# Fitting a nanobody to the helices of an ArpU family regulator

A surface that mixes hydrocarbon with charge asks a binder to cover the greasy parts without leaving the polar groups short of partners. This site on an ArpU family phage transcriptional regulator posed that problem, with aliphatic and aromatic side chains lying among several glutamates on a largely helical face. All structures here were computed, so every effect on binding is a prediction and none was measured.

Target sequence: MVLFDVSKYEVPDPKSVDIEKTKYNVGVFLSAYLPARSRVGQPREPKVTSSFSLIPPSTANTNQGEAEEILIQNEEAKEEFDYLHNLFEKGFSVIQHPFKPEITTRRKRIFYDRYILGNSIYVTAQRLHISEDLVSQESTKSIIQFASALELLKFR

Starting nanobody: EVQLLESGGGEVQPGGSLRLSCAASGFTFSIYMMSWYRQAPGKQREWVSTILGGGTTVYAESVKGRFTISRDNAKNTLYLQMSSLRAEDTAVYYCARGTGNVRSILGGDADVWGQGTLVTVKP

This is the structural model for those sequences.
């Protein structure tokens, strides 16, 4: 007799996944991740003031409050990015074909083109020289794999 | 003690604007995801928007483009700027602190709630 609920260890039936709600959840995550990534690649800089030439270097630094605020904001942006990037890498790393590494590579490229670069199915197919049908099928598989790793799957 | 206090609600005509504030105390505000939720009479509480500690924002589809969430970490204050208000935006609006898991980004988990502030958009 099983003494614990084995149903919580079952692998979800792929047909039970609500693809549209799952895509929405992944989209919300990426709408946080992509701006956070962009922000740390373009950190804010303190304003440069020409007035520093009129005050001897030994006097009070009139820009210190603004410069300190910018440094705190940059550090907060980096911490946020590190958190989101850790999640992104977790999800991206599980996009795979179980046996064929060339399909794994192609599926990751399709995911990246479709959801990181924001290209349509048509544009992705043209860029990668493959059919739209293949892009569509692989996009769906990649989204399910990504979402599964991040617990973002929605079920019917 | 951890507290969230909303203010800024009131009556507004359709197409109008309001700015809600949420004053936070008793915790390190800057490290938490903060969210707005709303609840219309007789309906389930609905996620509106989330802002992460670094300033990244996400929105429910129903408010995207009309609402802007923001925070001032130095003042421990969360804001919601609402514009182009519609009758369906009438609700009690709640400030909430996220629990830190990925579902908090989507408004799935919150562990501290404010008392709410009423927003009424006149028909």
């Amino acid at each position: 007799m099983v003494l614990f609920d084995v149903s919580k260890y079952e692998v979800p039936d792929p047909k039970s996944v609500d693809i549209e709600k799952t895509k929405y959840n992944v989209g919300v995550f990426l709408s946080a991740y992509l701006p956070a990534r962009s922000r740390v690649g373009q950190p804010r800089e303190p304003k440069v003031t020409s007035s520093f030439s009129l005050i001897p270097p030994s006097t009070a630094n009139t820009n210190q409050g603004e410069a300190e605020e910018i440094l705190i904001q940059n550090e907060e942006a980096k911490e946020e990015f590190d958190y989101l990037h850790n999640l992104f890498e977790k999800g991206f790393s599980v996009i795979q074909h179980p046996f064929k590494p060339e399909i794994t590579t192609r599926r990751k490229r399709i995911f990246y083109d479709r959801y990181i670069l924001g290209n349509s199915i048509y544009v992705t197919a043209q860029r990668l020289h493959i059919s739209e049908d293949l892009v569509s099928q692989e996009s769906t598989k990649s989204i399910i794999q990504f979402a599964s790793a991040l617990e973002l799957l929605k079920f019917r | 003690e951890v507290q969230l206090l909303e203010s800024g609600g009131g009556e507004v005509q359709p197409g109008g604007s309001l700015r809600l504030s949420c004053a936070a105390s008793g915790f390190t505000f800057s490290i938490y995801m903060m969210s707005w939720y709303r609840q219309a009479p007789g309906k389930q509480r609905e996620w509106v928007s989330t802002i992460l500690g670094g300033g990244t924002t996400v929105y429910a589809e129903s408010v995207k483009g009309r609402f802007t969430i923001s925070r001032d970490n130095a003042k421990n204050t969360l804001y919601l700027q609402m514009s182009s208000l519609r009758a369906e935006d009438t609700a009690v609006y709640y400030c909430a602190r996220g629990t830190g898991n990925v579902r908090s980004i989507l408004g799935g988990d919150a562990d501290v709630w404010g008392q709410g502030t009423l927003v009424t958009v006149k028909p």

Numbering runs sequentially along each chain, without an antibody scheme. In the starting model, the binder's CDR2 loop gathered around target Glu80, while CDR3 reached target Val28, Tyr83, Leu87 and Leu152. Each design was built on and compared with the baseline, the best sequence up to that point.

## G54R

Replacing CDR2 Gly54 with arginine weakened the modelled interaction. The glycine backbone had donated a hydrogen bond to target Glu80, and the variant could not be placed reliably. Glycine allows tight turns and close approaches, either of which a long side chain may have hindered. The starting sequence remained the baseline.

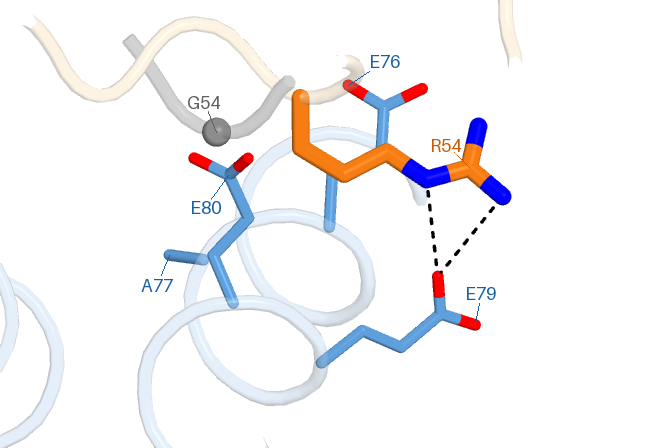
G54R near target Glu76, Ala77, Glu79 and Glu80, with the old residue in gray, the new one in orange and the target's in blue. The close-ups each come from a single predicted structure, whose polar contacts are dashed; the discussion ignores those that don't recur across predictions.

## G53P + G100L

With proline at CDR2 position 53 and leucine at CDR3 position 100, predicted binding became much weaker. Gly53 had only grazed target Glu76 and Glu80, while the Gly100 backbone had hydrogen-bonded to target Tyr83. No dependable pose emerged. Both replacements restrict the backbone, and either could have been responsible.

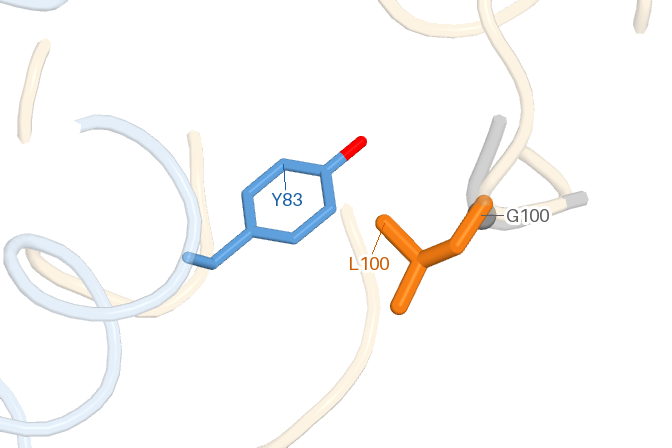
G100L beside target Tyr83, with the variant laid onto the baseline pose.

## V58L

Leucine in place of CDR2 Val58 sharply weakened the computed interaction. Valine had rested against target Val28 and Ala32, whereas the variant's position on the target was uncertain. Leucine is just one carbon larger and branches farther from the backbone, so this contact probably depended on shape as well as greasiness.

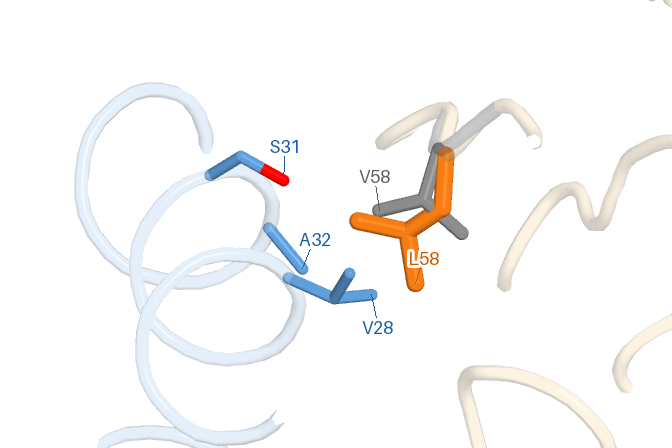
V58L overlaid on the baseline pose, with target Val28, Ser31 and Ala32.

## S30G + G54M

This design combined glycine at CDR1 position 30 with methionine at position 54, and its modelled interaction was far weaker. Ser30 had made only glancing contact with target Glu76, so losing Gly54 beside target Glu80 seemed the likelier cause. The replacements were not separated, however, and there was no trustworthy pose to inspect.

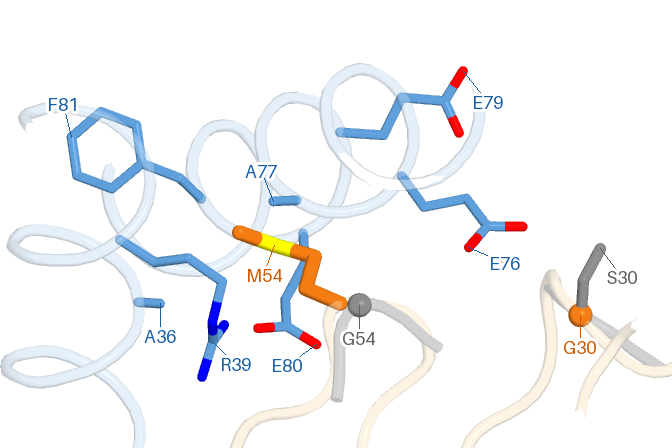
S30G + G54M superimposed on the baseline pose, near target Arg39, Glu76, Ala77 and Glu80.

## G108E

The predicted interaction grew stronger when CDR3 Gly108 became glutamate. Glycine had made no lasting contact with the target, but the new carboxylate formed a salt bridge with Lys154, in a loop near the target's C-terminus. Pairing opposite charges at a previously idle position plausibly explained the gain. G108E was carried forward.

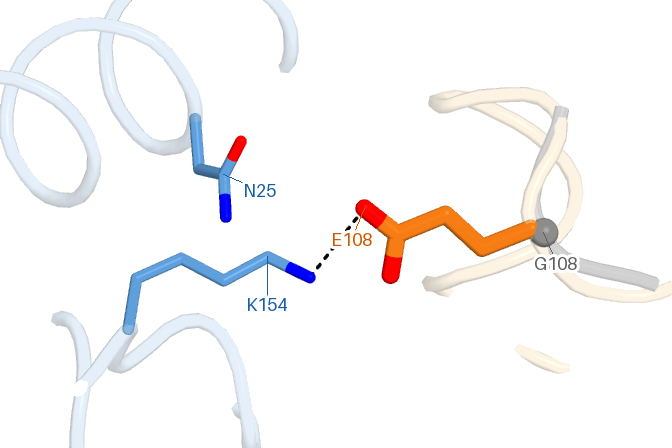
G108E with target Asn25 and Lys154.

## V102L

Enlarging CDR3 Val102 to leucine gave weaker predicted binding. In the baseline, valine lay against target Phe29, Leu87 and Leu152. Leucine kept those partners and added Leu150, but the neighboring binder Arg103 traded its salt bridge with target Glu151 for a hydrogen bond to that residue's backbone. The extra packing may not have repaid the lost charge pair, and valine stayed.

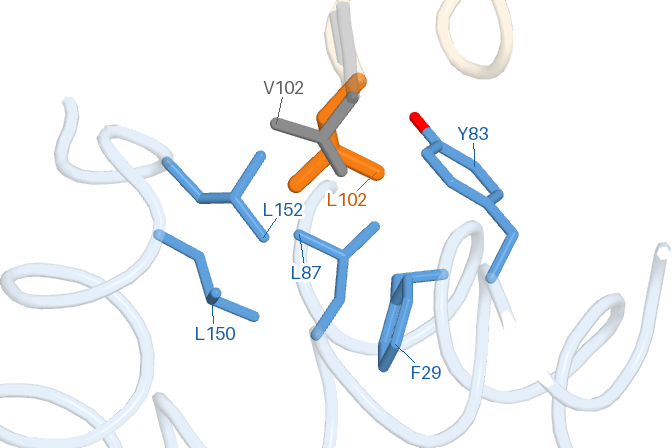
V102L among target Phe29, Tyr83, Leu87, Leu150 and Leu152.

## G53I

Isoleucine at CDR2 position 53 strengthened the modelled interaction. Where glycine had scarcely reached target Glu76 and Glu80, isoleucine settled against Glu79 and Glu80. Glutamate is charged only at its tip, and its methylene groups offer a surface that a hydrocarbon side chain can cover, which probably helped here. G53I joined G108E in the baseline.

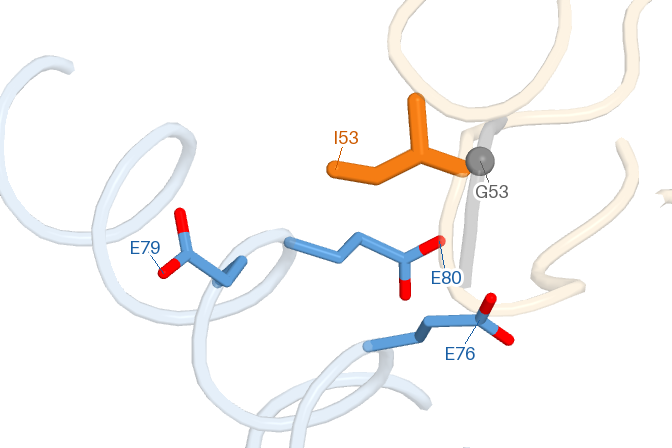
G53I beside target Glu76, Glu79 and Glu80.

## I53Y + G54L

Predicted binding was much weaker with tyrosine at position 53 and leucine at 54. The old residues had supplied packing against target Glu79 and Glu80 and a backbone hydrogen bond to Glu80, while the new contacts could not be assigned with confidence. The result resembled those of the other Gly54 replacements, although tyrosine's bulk may also have mattered.

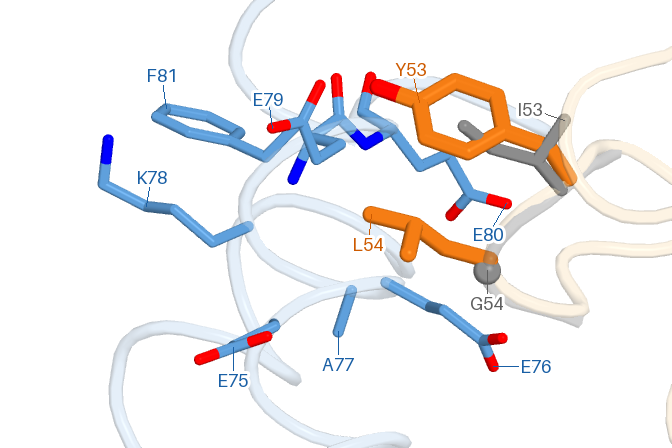
I53Y + G54L laid onto the baseline pose, along target residues Glu75 to Phe81.

## T56I

Exchanging CDR2 Thr56 for isoleucine greatly weakened the computed interaction. Threonine had touched target Ala32, hydrogen-bonded to Arg39 and Glu80, and held Glu80 through its backbone too. The variant had no reliable pose. Isoleucine keeps threonine's branching but lacks its hydroxyl, so it may have left those charged groups without a partner, or simply crowded them.

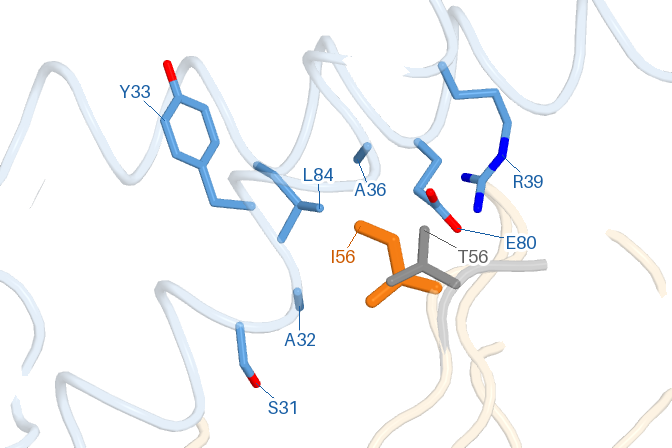
T56I overlaid on the baseline pose, near target Ala32, Ala36, Arg39 and Glu80.

## Y32S + T56S

Serines at CDR1 position 32 and CDR2 position 56 made the modelled interaction weaker. Neither tyrosine nor serine at binder position 32 engaged the target steadily. Ser56 kept threonine's contacts and added a hydrogen bond to the backbone of target Ala32, so the contacts did not explain the decline. Neither replacement was kept.

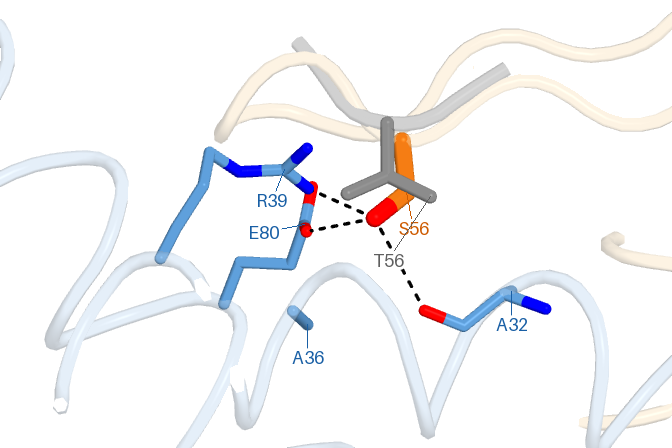
T56S with target Ala32, Ala36, Arg39 and Glu80.

## I53V + R103K

Two conservative replacements, valine at position 53 and lysine at CDR3 position 103, together weakened predicted binding. Valine gave up isoleucine's packing against target Glu79 and Glu80 and merely brushed Glu76 and Glu80. Lysine hardly reached target Glu151, with which arginine had formed a salt bridge. Both new side chains are shorter, and lost reach at either position could have accounted for the result.

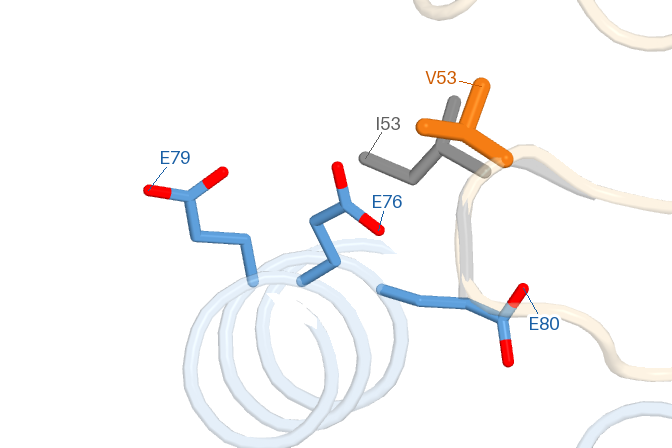
I53V near target Glu76, Glu79 and Glu80.

## G55R + L106M

Arginine at CDR2 position 55 and methionine at CDR3 position 106 produced a stronger modelled interaction. Arg55 preserved glycine's backbone hydrogen bond to target Glu80, while its side chain lay against Gln73 and formed a salt bridge with Glu76.

In the baseline, Leu106 had contacted target Asn25 and Val28, and the longer, more flexible methionine also reached Phe29 and Leu152. Binder Glu108 gained a hydrogen bond to Asn25 as well. Each replacement appeared to suit its surroundings, one acidic and one largely hydrophobic, but their contributions could not be separated. Both entered the baseline.

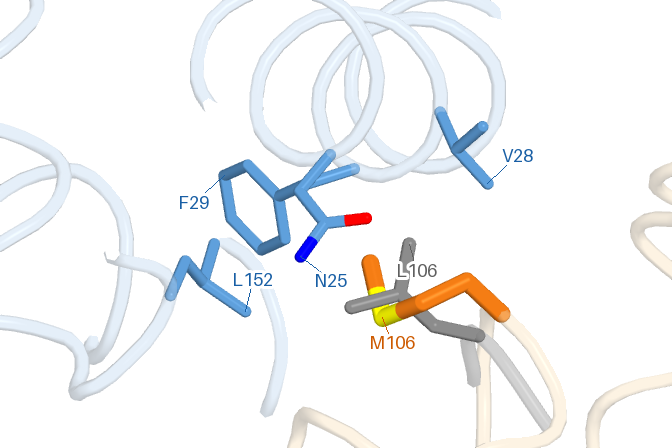
L106M with target Asn25, Val28, Phe29 and Leu152.

## V58F + R103Y

The computed interaction became far weaker with phenylalanine at position 58 and tyrosine at 103. Val58 had fitted against target Val28 and Ala32, and Arg103 had paired with target Glu151. The variant could not be positioned with confidence. Crowding at 58 would agree with the V58L result, but tyrosine also removed the charge needed for the salt bridge.

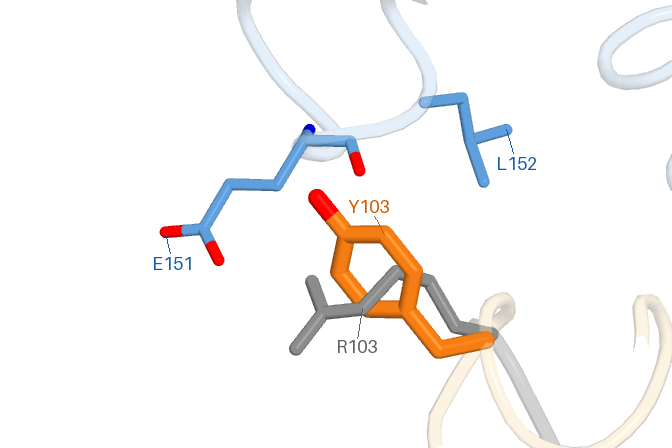
R103Y superimposed on the baseline pose, beside target Glu151 and Leu152.

## L52I

Switching CDR2 Leu52 to its isomer isoleucine weakened predicted binding by a wide margin. Both residues contacted target Glu80 and Leu84, but other contacts changed. Binder Ile53 exchanged target Glu79 for Tyr83, Arg55 lost its salt bridge with target Glu76, and Val102 lost a backbone hydrogen bond to target Tyr83. Moving the branch closer to the backbone may have shifted how the loops sat.

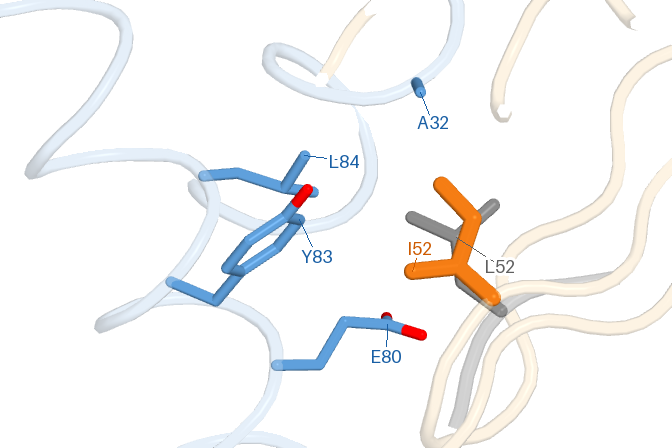
L52I among target Ala32, Glu80, Tyr83 and Leu84.

## M106W

Tryptophan at position 106 left the modelled interaction much weaker. It retained methionine's contacts with target Asn25, Val28 and Leu152 but lost Phe29, and the hydrogen bond from binder Glu108 to Asn25 disappeared. A broad, rigid ring probably followed this surface less well than a flexible chain.

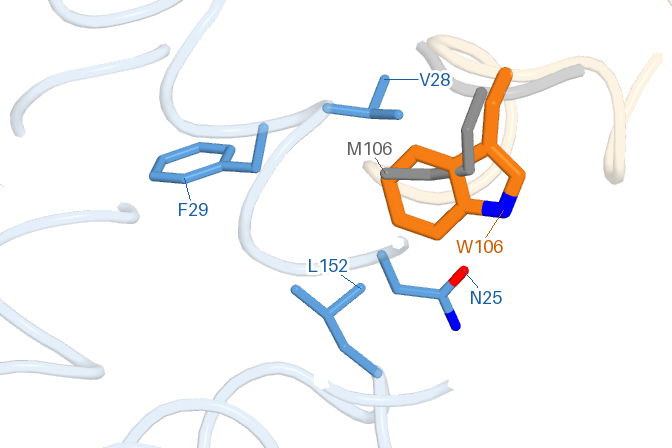
M106W beside target Asn25, Val28, Phe29 and Leu152.

## N101P

When CDR3 Asn101 became proline, predicted binding weakened greatly. Both residues only skimmed target Tyr83. Elsewhere, binder Ile53 lost contact with target Glu79, Val102 with target Phe29, and Glu108 lost its hydrogen bond to target Asn25. Proline constrains the backbone and removes its amide hydrogen, so an altered loop shape may have disturbed the wider fit.

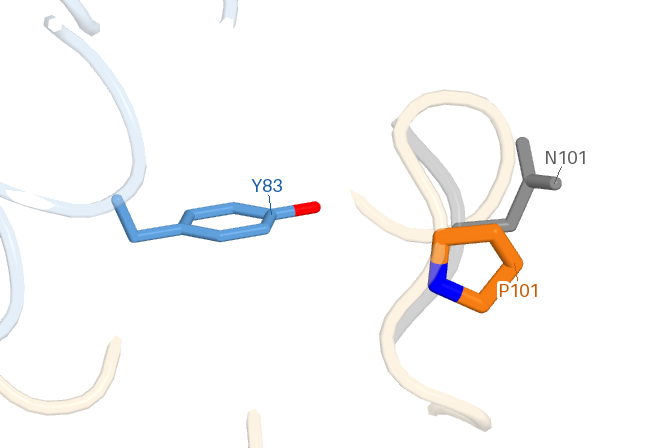
N101P next to target Tyr83.

## G53I + G55R + L106M + G108E

The best design carried these four replacements, and its modelled interaction was far stronger than that of the starting nanobody, with a confidently predicted interface.

Final nanobody: EVQLLESGGGEVQPGGSLRLSCAASGFTFSIYMMSWYRQAPGKQREWVSTILIGRTTVYAESVKGRFTISRDNAKNTLYLQMSSLRAEDTAVYYCARGTGNVRSIMGEDADVWGQGTLVTVKP

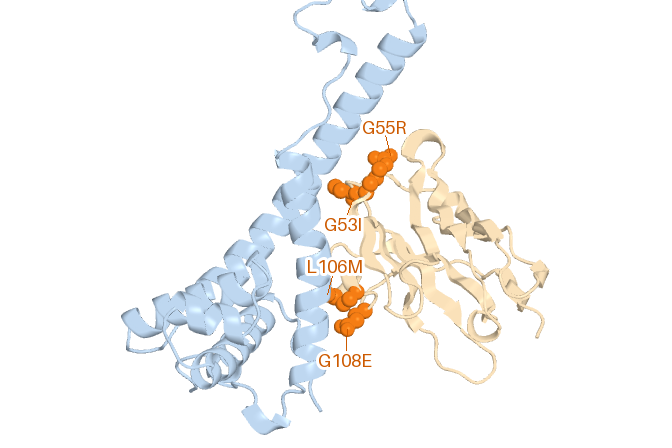
The final complex, with the target in pale blue, the binder in pale orange and the side chains that differ from the start as orange spheres.

## What this target wants from a binder

The predictions favored a CDR2 fitted closely around target Glu80, with backbone hydrogen bonds from binder positions 54 to 56 and a Thr56 hydroxyl that also engaged target Arg39. Around that center, they favored leucine at 52, isoleucine at 53 and a compact valine at 58. The best design also placed Arg55 opposite target Glu76, while Met33 and Asn73, never varied in the binder, contacted target Tyr83 and Glu76 respectively.

In CDR3, the favored arrangement put Val102 and a flexible Met106 on the hydrophobic patch around target Phe29 and Leu152. Complementary charges flanked them, with binder Arg103 meeting target Glu151 and binder Glu108 meeting target Lys154.

The models argued against large side chains at 54, extra bulk at 58 or 102, isoleucine at 52 or 56, proline at 101 and tryptophan at 106. Overall, they favored side chains that added packing or a charge pair while leaving the neighboring contacts intact.